# Editing a minibinder against phosphoribosyl-ATP pyrophosphatase

The target was phosphoribosyl-ATP pyrophosphatase from *Rhizobium meliloti*.

Target sequence: MTDFTLSDLEKIVATRARAAPEESWTAKLVAAGQTKAAKKLGEEAVETVIAAIGEDRKNLVDESADLLYHLMVVLNIAAVPLQDVMSELARRTSQSGLQEKANRQNP

Starting binder: SEEEEAEKKAEEAVKIILELFQLFVDKVTKKLPKSKYEKGLRILLGMYATVMAAFKASGLFSEELLKKFEEEFQKIVAELLAKMQ

Backbone model:
Amino acid sequence: MTDFTLSDLEKIVATRARAAPEESWTAKLVAAGQTKAAKKLGEEAVETVIAAIGEDRKNLVDESADLLYHLMVVLNIAAVPLQDVMSELARRTSQSGLQEKANRQNP
Amino acid sequence: SEEEEAEKKAEEAVKIILELFQLFVDKVTKKLPKSKYEKGLRILLGMYATVMAAFKASGLFSEELLKKFEEEFQKIVAELLAKMQ
């Protein structure tokens, strides 16, 4: 089983964003523009908070996935590469700590 | 004009944030037991404080628009408070 990463998700969103709007919800959302995509991202954030407060693990997984998906859509419309986001996170945190944990999880 | 476009964008941002706060209250009261409404209220107030601080710091929002934002937010808070009784 291959690991699924945020980089994989970014590529899927980019591919779907280039499809015809009638063939892809993602393409339809991209065509509608950043205001609508950002609103959808906000809605998924609200749902994620509700799932967290309600201590509903299954729903929290589902809403977290929706949140991440719509974040990638917003980044795509703005032409912001995921790498720019990951570089900023690396700057804020211990690079050695994050990399050490990732290496242990993929033995 | 650029001023008209900037004002429209600021008004749109306020509208979107208020819609999200309303959605939050709707979901708190529809999906959570009443025992969790106070936690929901505390989170709502915290989100409002953060957003208002950001609006003020940006310089993109007139005092009139910020006052309207606060007035509409207070209506949303009152709705949740009424359901906590």

All structures and outcomes described here were computed from predictions of the interface, not measured.

## Phenylalanine at 23, threonine at 51

With phenylalanine in place of the binder's Leu23 and threonine in place of its Val51, the first mutant ranked about level with the start. Leu23, on helix 1, lay against target Glu43 and Val46. The ring kept both contacts and reached target Glu47, so the site apparently had room for a larger hydrophobic group. Position 51, on helix 2, had no lasting contact. The starting design remained the template, the best design so far and the basis for further edits.

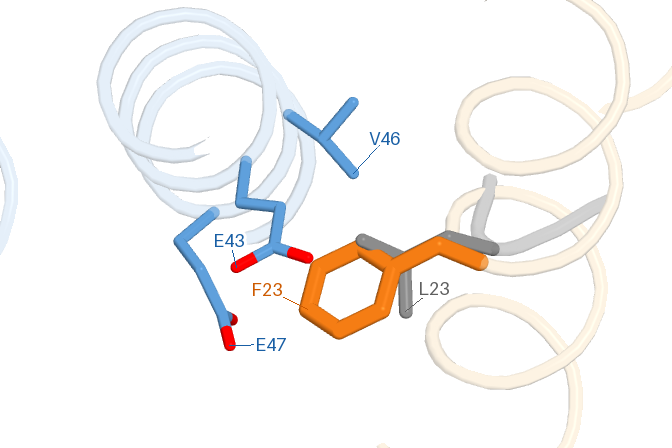
Phenylalanine (orange) in place of binder Leu23 (gray), with target Glu43, Val46 and Glu47 (blue). Only one of the repeated predictions is pictured each time, with dashes for its possible hydrogen bonds; the text counts only contacts that most of the models share.

## Methionine at 23, arginine at 31, alanine at 32

Methionine in place of Leu23, arginine in place of Lys31 and alanine in place of Leu32 gave a binder predicted to bind more weakly. In the template, Lys31 on helix 1 paired with target Glu47, and Leu32 in the following loop covered target Ile50 and Ile53. The mutant could not be placed reliably on the target. Alanine may have removed useful hydrophobic cover, but its effect was not isolated.

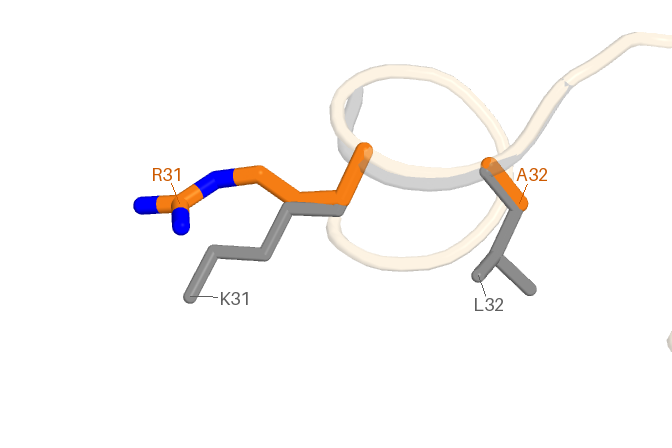
Alanine in place of Leu32 and arginine in place of Lys31, with the old binder superimposed on the new pose.

## Leucine at 28, histidine at 32, threonine at 51

A mutant carrying leucine in place of Val28, histidine in place of Leu32 and threonine in place of Val51 ranked worse. Val28, on helix 1, had only grazed target Ile50, and the new binding mode was too uncertain to interpret. A polar histidine would plausibly suit the target's isoleucines less well than Leu32 had.

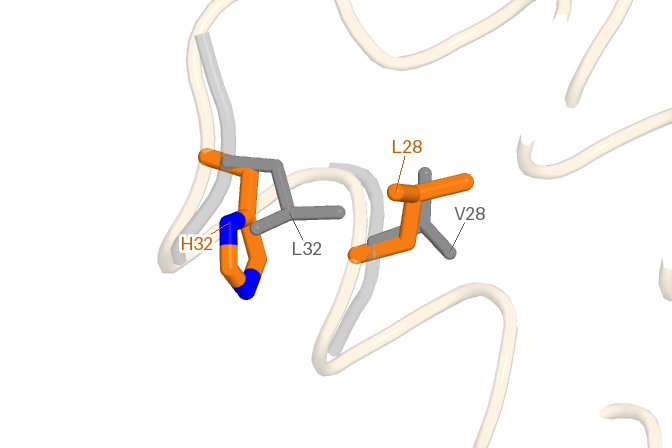
Histidine in place of Leu32 and leucine in place of Val28, with the old binder overlaid on the new pose.

## Lysine at 23, methionine at 28, isoleucine at 50

Lysine in place of the binder's Leu23, methionine in place of Val28 and isoleucine in place of Thr50 were together expected to reduce affinity. Again no dependable pose emerged. Thr50, on helix 2, had made no regular contact, whereas Leu23 had covered target Val46. Putting a charge beside that valine was one possible cause.

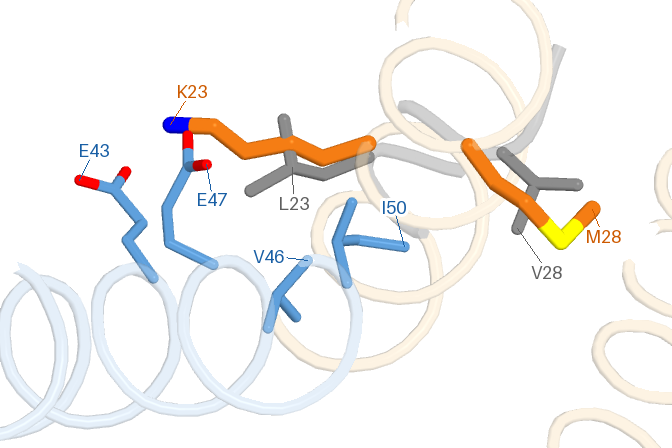
Lysine in place of Leu23 and methionine in place of Val28, with target Glu43, Val46, Glu47 and Ile50.

## Valine at 24, arginine at 27

With valine in place of Phe24 and arginine in place of Lys27, both on helix 1, the binder was predicted to bind worse. Phe24 had spanned target Val46, Val49 and Ile50, while Lys27 lay along target Ile50 and formed a salt bridge with target Glu47. Valine was probably too short to stand in for the ring, though the mutant's placement was uncertain and arginine may have contributed.

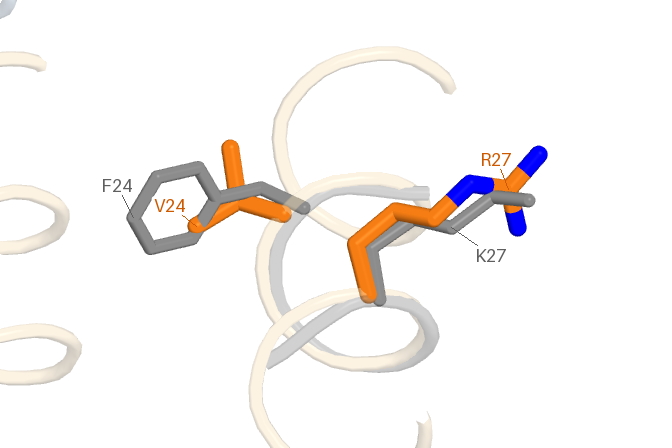
Valine in place of Phe24 and arginine in place of Lys27, with the old binder aligned to the new pose.

## Glutamate at 9 and 74

Glutamate in place of both Lys9 and Gln74 yielded a mutant predicted to bind more tightly. Neither binder position, on helices 1 and 3 respectively, held a steady contact before or after, so the contacts did not explain the gain. This mutant became the template.

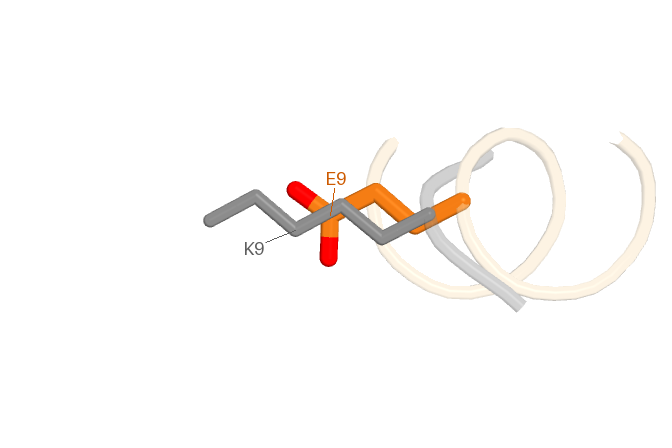
Glutamate in place of Lys9, with no target residue near enough to draw.

## Glutamine at 6, arginine at 31, valine at 52

Glutamine in place of Ala6, arginine in place of Lys31 and valine in place of Met52 left the binder's predicted affinity about unchanged. Arg31 preserved the salt bridge to target Glu47 but gave up lysine's contact with target Ile50, while binder Leu20 picked up target Val46. Positions 6 and 52 did not engage the target. Either positive side chain seemed acceptable at 31, and the template stood.

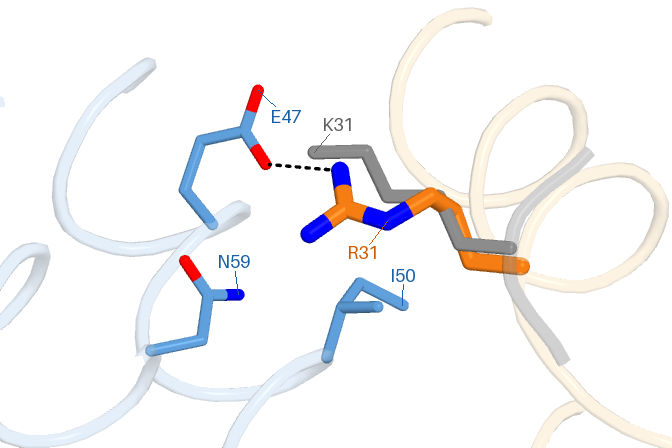
Arginine in place of Lys31, with target Glu47, Ile50 and Asn59.

## Glutamine at 6, arginine at 23, glutamate at 30

The mutant with glutamine in place of Ala6, arginine in place of Leu23 and glutamate in place of Lys30 ranked far worse. Of these helix 1 positions, only 23 consistently touched the target. Arginine stayed against target Val46, left target Glu43 and paired with target Glu47. Meanwhile binder Lys31 lost its own bridge to that glutamate, and binder Lys36 lost a hydrogen bond to the backbone of target Ile53. The arginine may have competed for an already satisfied charge.

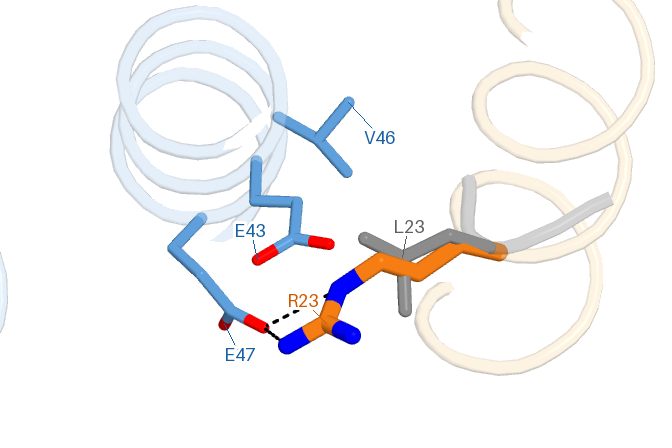
Arginine in place of Leu23, with target Glu43, Val46 and Glu47.

## Glutamate at 30, leucine at 39, alanine at 67

Glutamate in place of the binder's Lys30, leucine in place of its Lys39 and alanine in place of its Lys67 were expected to enhance affinity slightly. On helix 2, Leu39 settled against target Ile53, which the template's lysine had only brushed, although binder Lys36 stopped packing there. Matching two aliphatic side chains was a plausible benefit, but the other edits, neither making steady contact, could also have mattered. All three were carried forward.

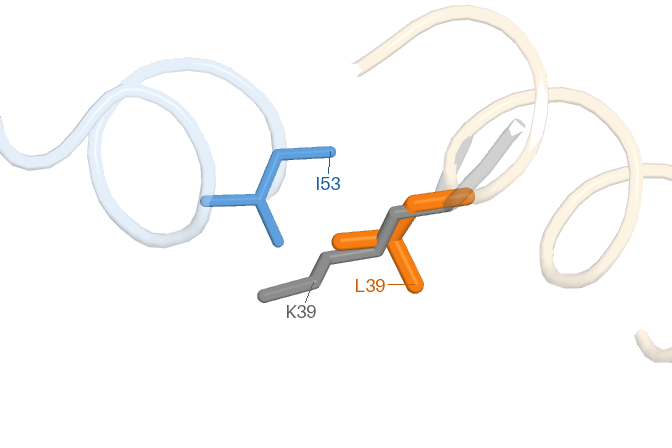
Leucine in place of binder Lys39, with target Ile53.

## Arginine at 23, aspartate at 63, arginine at 70

Carrying arginine in place of Leu23, aspartate in place of its own Glu63 and arginine in place of Glu70, this mutant was expected to be a much weaker binder. The two helix 3 positions had no stable contacts. Arg23 bridged target Glu43 and Glu47, yet binder Leu32 came away from target Ile50, and binder Leu39 from target Ile53. The new salt bridges apparently did not compensate for the lost hydrophobic packing.

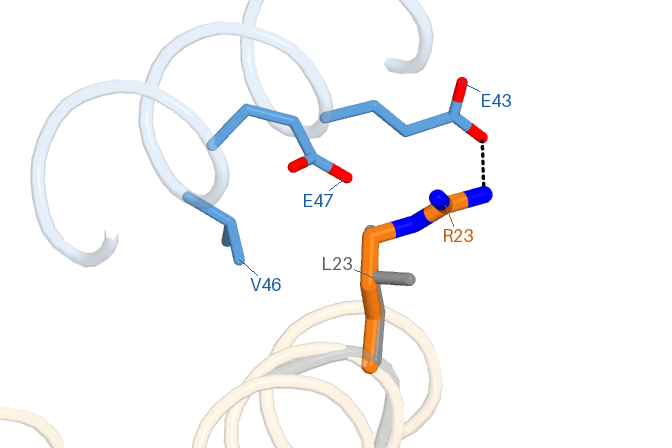
Arginine in place of Leu23, beside target Glu43, Val46 and Glu47.

## Leucine at 28, arginine at 31, tyrosine at 68

With leucine in place of Val28, arginine in place of Lys31 and tyrosine in place of Lys68, the binder ranked better. Leucine, one carbon longer, rested on target Ile50 where valine had hardly reached. Arg31 formed the bridge to target Glu47 that Lys31 lacked in this template, and binder Leu32 gained contact with target Gly54. Tyr68, on helix 3, found no steady partner. Packing and charge pairing may both have helped, and all three edits entered the template.

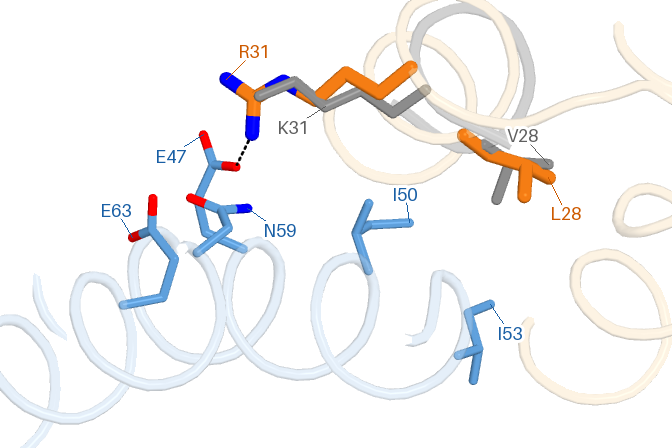
Arginine in place of Lys31 and leucine in place of Val28, with target Glu47, Ile50, Ile53, Asn59 and Glu63.

## Aspartate at 19, glutamine at 23, tyrosine at 43

Aspartate in place of the binder's Glu19, glutamine in place of Leu23 and tyrosine in place of Ile43 were expected to reduce affinity sharply. Asp19, on helix 1, retained the salt bridge to target Lys39 but sat near the like charge of target Glu43. Gln23 hydrogen-bonded to that glutamate and no longer covered target Val46. On helix 2, Tyr43 touched target Val49 as well as Ile53, while binder Leu39 lost its contact. Charge repulsion and lost nonpolar cover were both plausible causes.

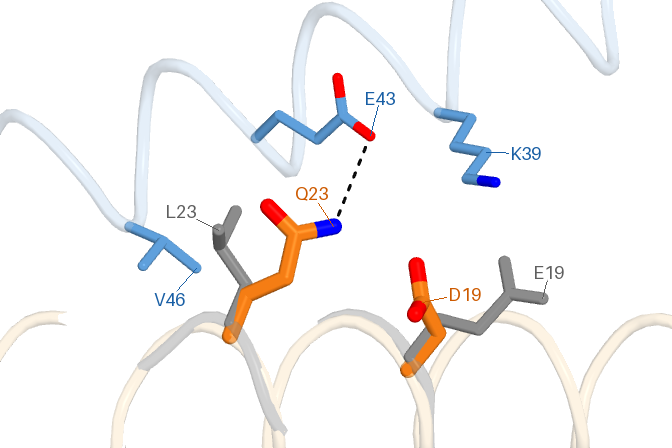
Glutamine in place of Leu23 and aspartate in place of Glu19, with target Lys39, Glu43 and Val46.

## Tryptophan at 28, valine at 36

A binder with tryptophan in place of Leu28 and valine in place of Lys36 was predicted to bind far more weakly. Lys36, on helix 2, had hydrogen-bonded to the target's Ile53 backbone and paired with its Glu55. Valine could do neither. Trp28 reached target Ile50 and Ile53, but binder Phe24 and Lys27 both lost contact with target Ile50, suggesting that the bulky indole crowded them out.

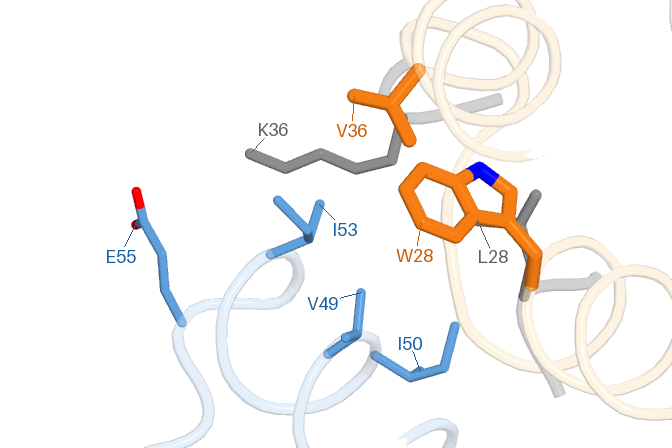
Tryptophan in place of Leu28 and valine in place of Lys36, with target Val49, Ile50, Ile53 and Glu55.

## Alanine at 19, tryptophan at 40

Alanine in place of Glu19 and tryptophan in place of Gly40 produced a mutant that ranked far worse. Its position on the target was unreliable. Alanine could not maintain the salt bridge to target Lys39, and tryptophan may not have fitted on helix 2 where glycine had sat without steady target contact.

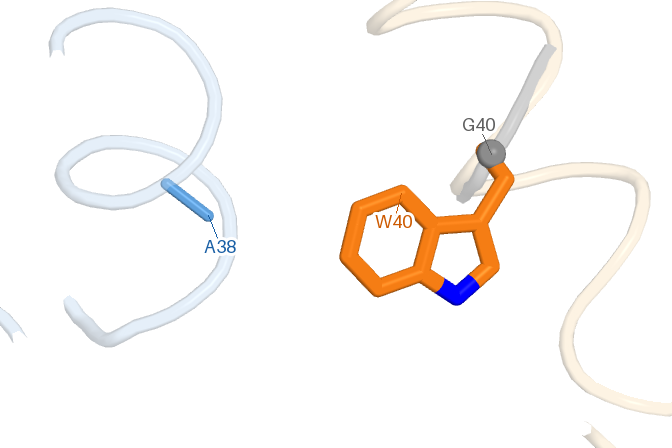
Tryptophan in place of Gly40, with target Ala38 and the old binder superimposed on the new pose.

## The final design and what the target favored

The best design was the template completed by Leu28, Arg31 and Tyr68, which also carried Glu9, Glu74, Glu30, Leu39 and Ala67. It ranked far better than the start, and its interface was predicted with moderate confidence.

Final binder: SEEEEAEKEAEEAVKIILELFQLFVDKLTERLPKSKYELGLRILLGMYATVMAAFKASGLFSEELLAYFEEEFEKIVAELLAKMQ

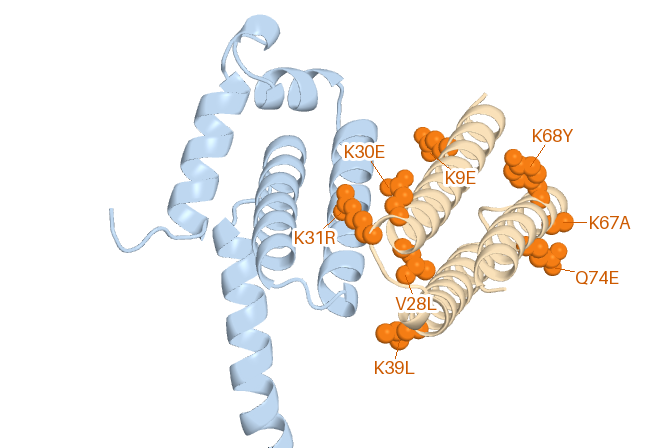
The final complex, with the target pale blue, the binder pale orange and side chains that differ from the start as orange spheres.

The predictions favored hydrophobic cover along the target's helical strip of Gly42, Val46, Ile50 and Ile53, supplied by binder Leu20, Leu23, Phe24, Leu28, Leu32, Leu39 and Ile43, with phenylalanine tolerated at 23. Around that strip they favored complementary charges: binder Glu19 for target Lys39, binder Lys27 and Arg31 for target Glu47, and binder Lys36 for target Glu55 and the nearby backbone.

They disfavored binders with a polar or charged residue at 23, even when it gained salt bridges, as well as those with smaller side chains at 19, 24, 32 or 36, histidine at 32, or tryptophan at 28 or 40. Because every mutant combined edits, these preferences for single positions remained inferences.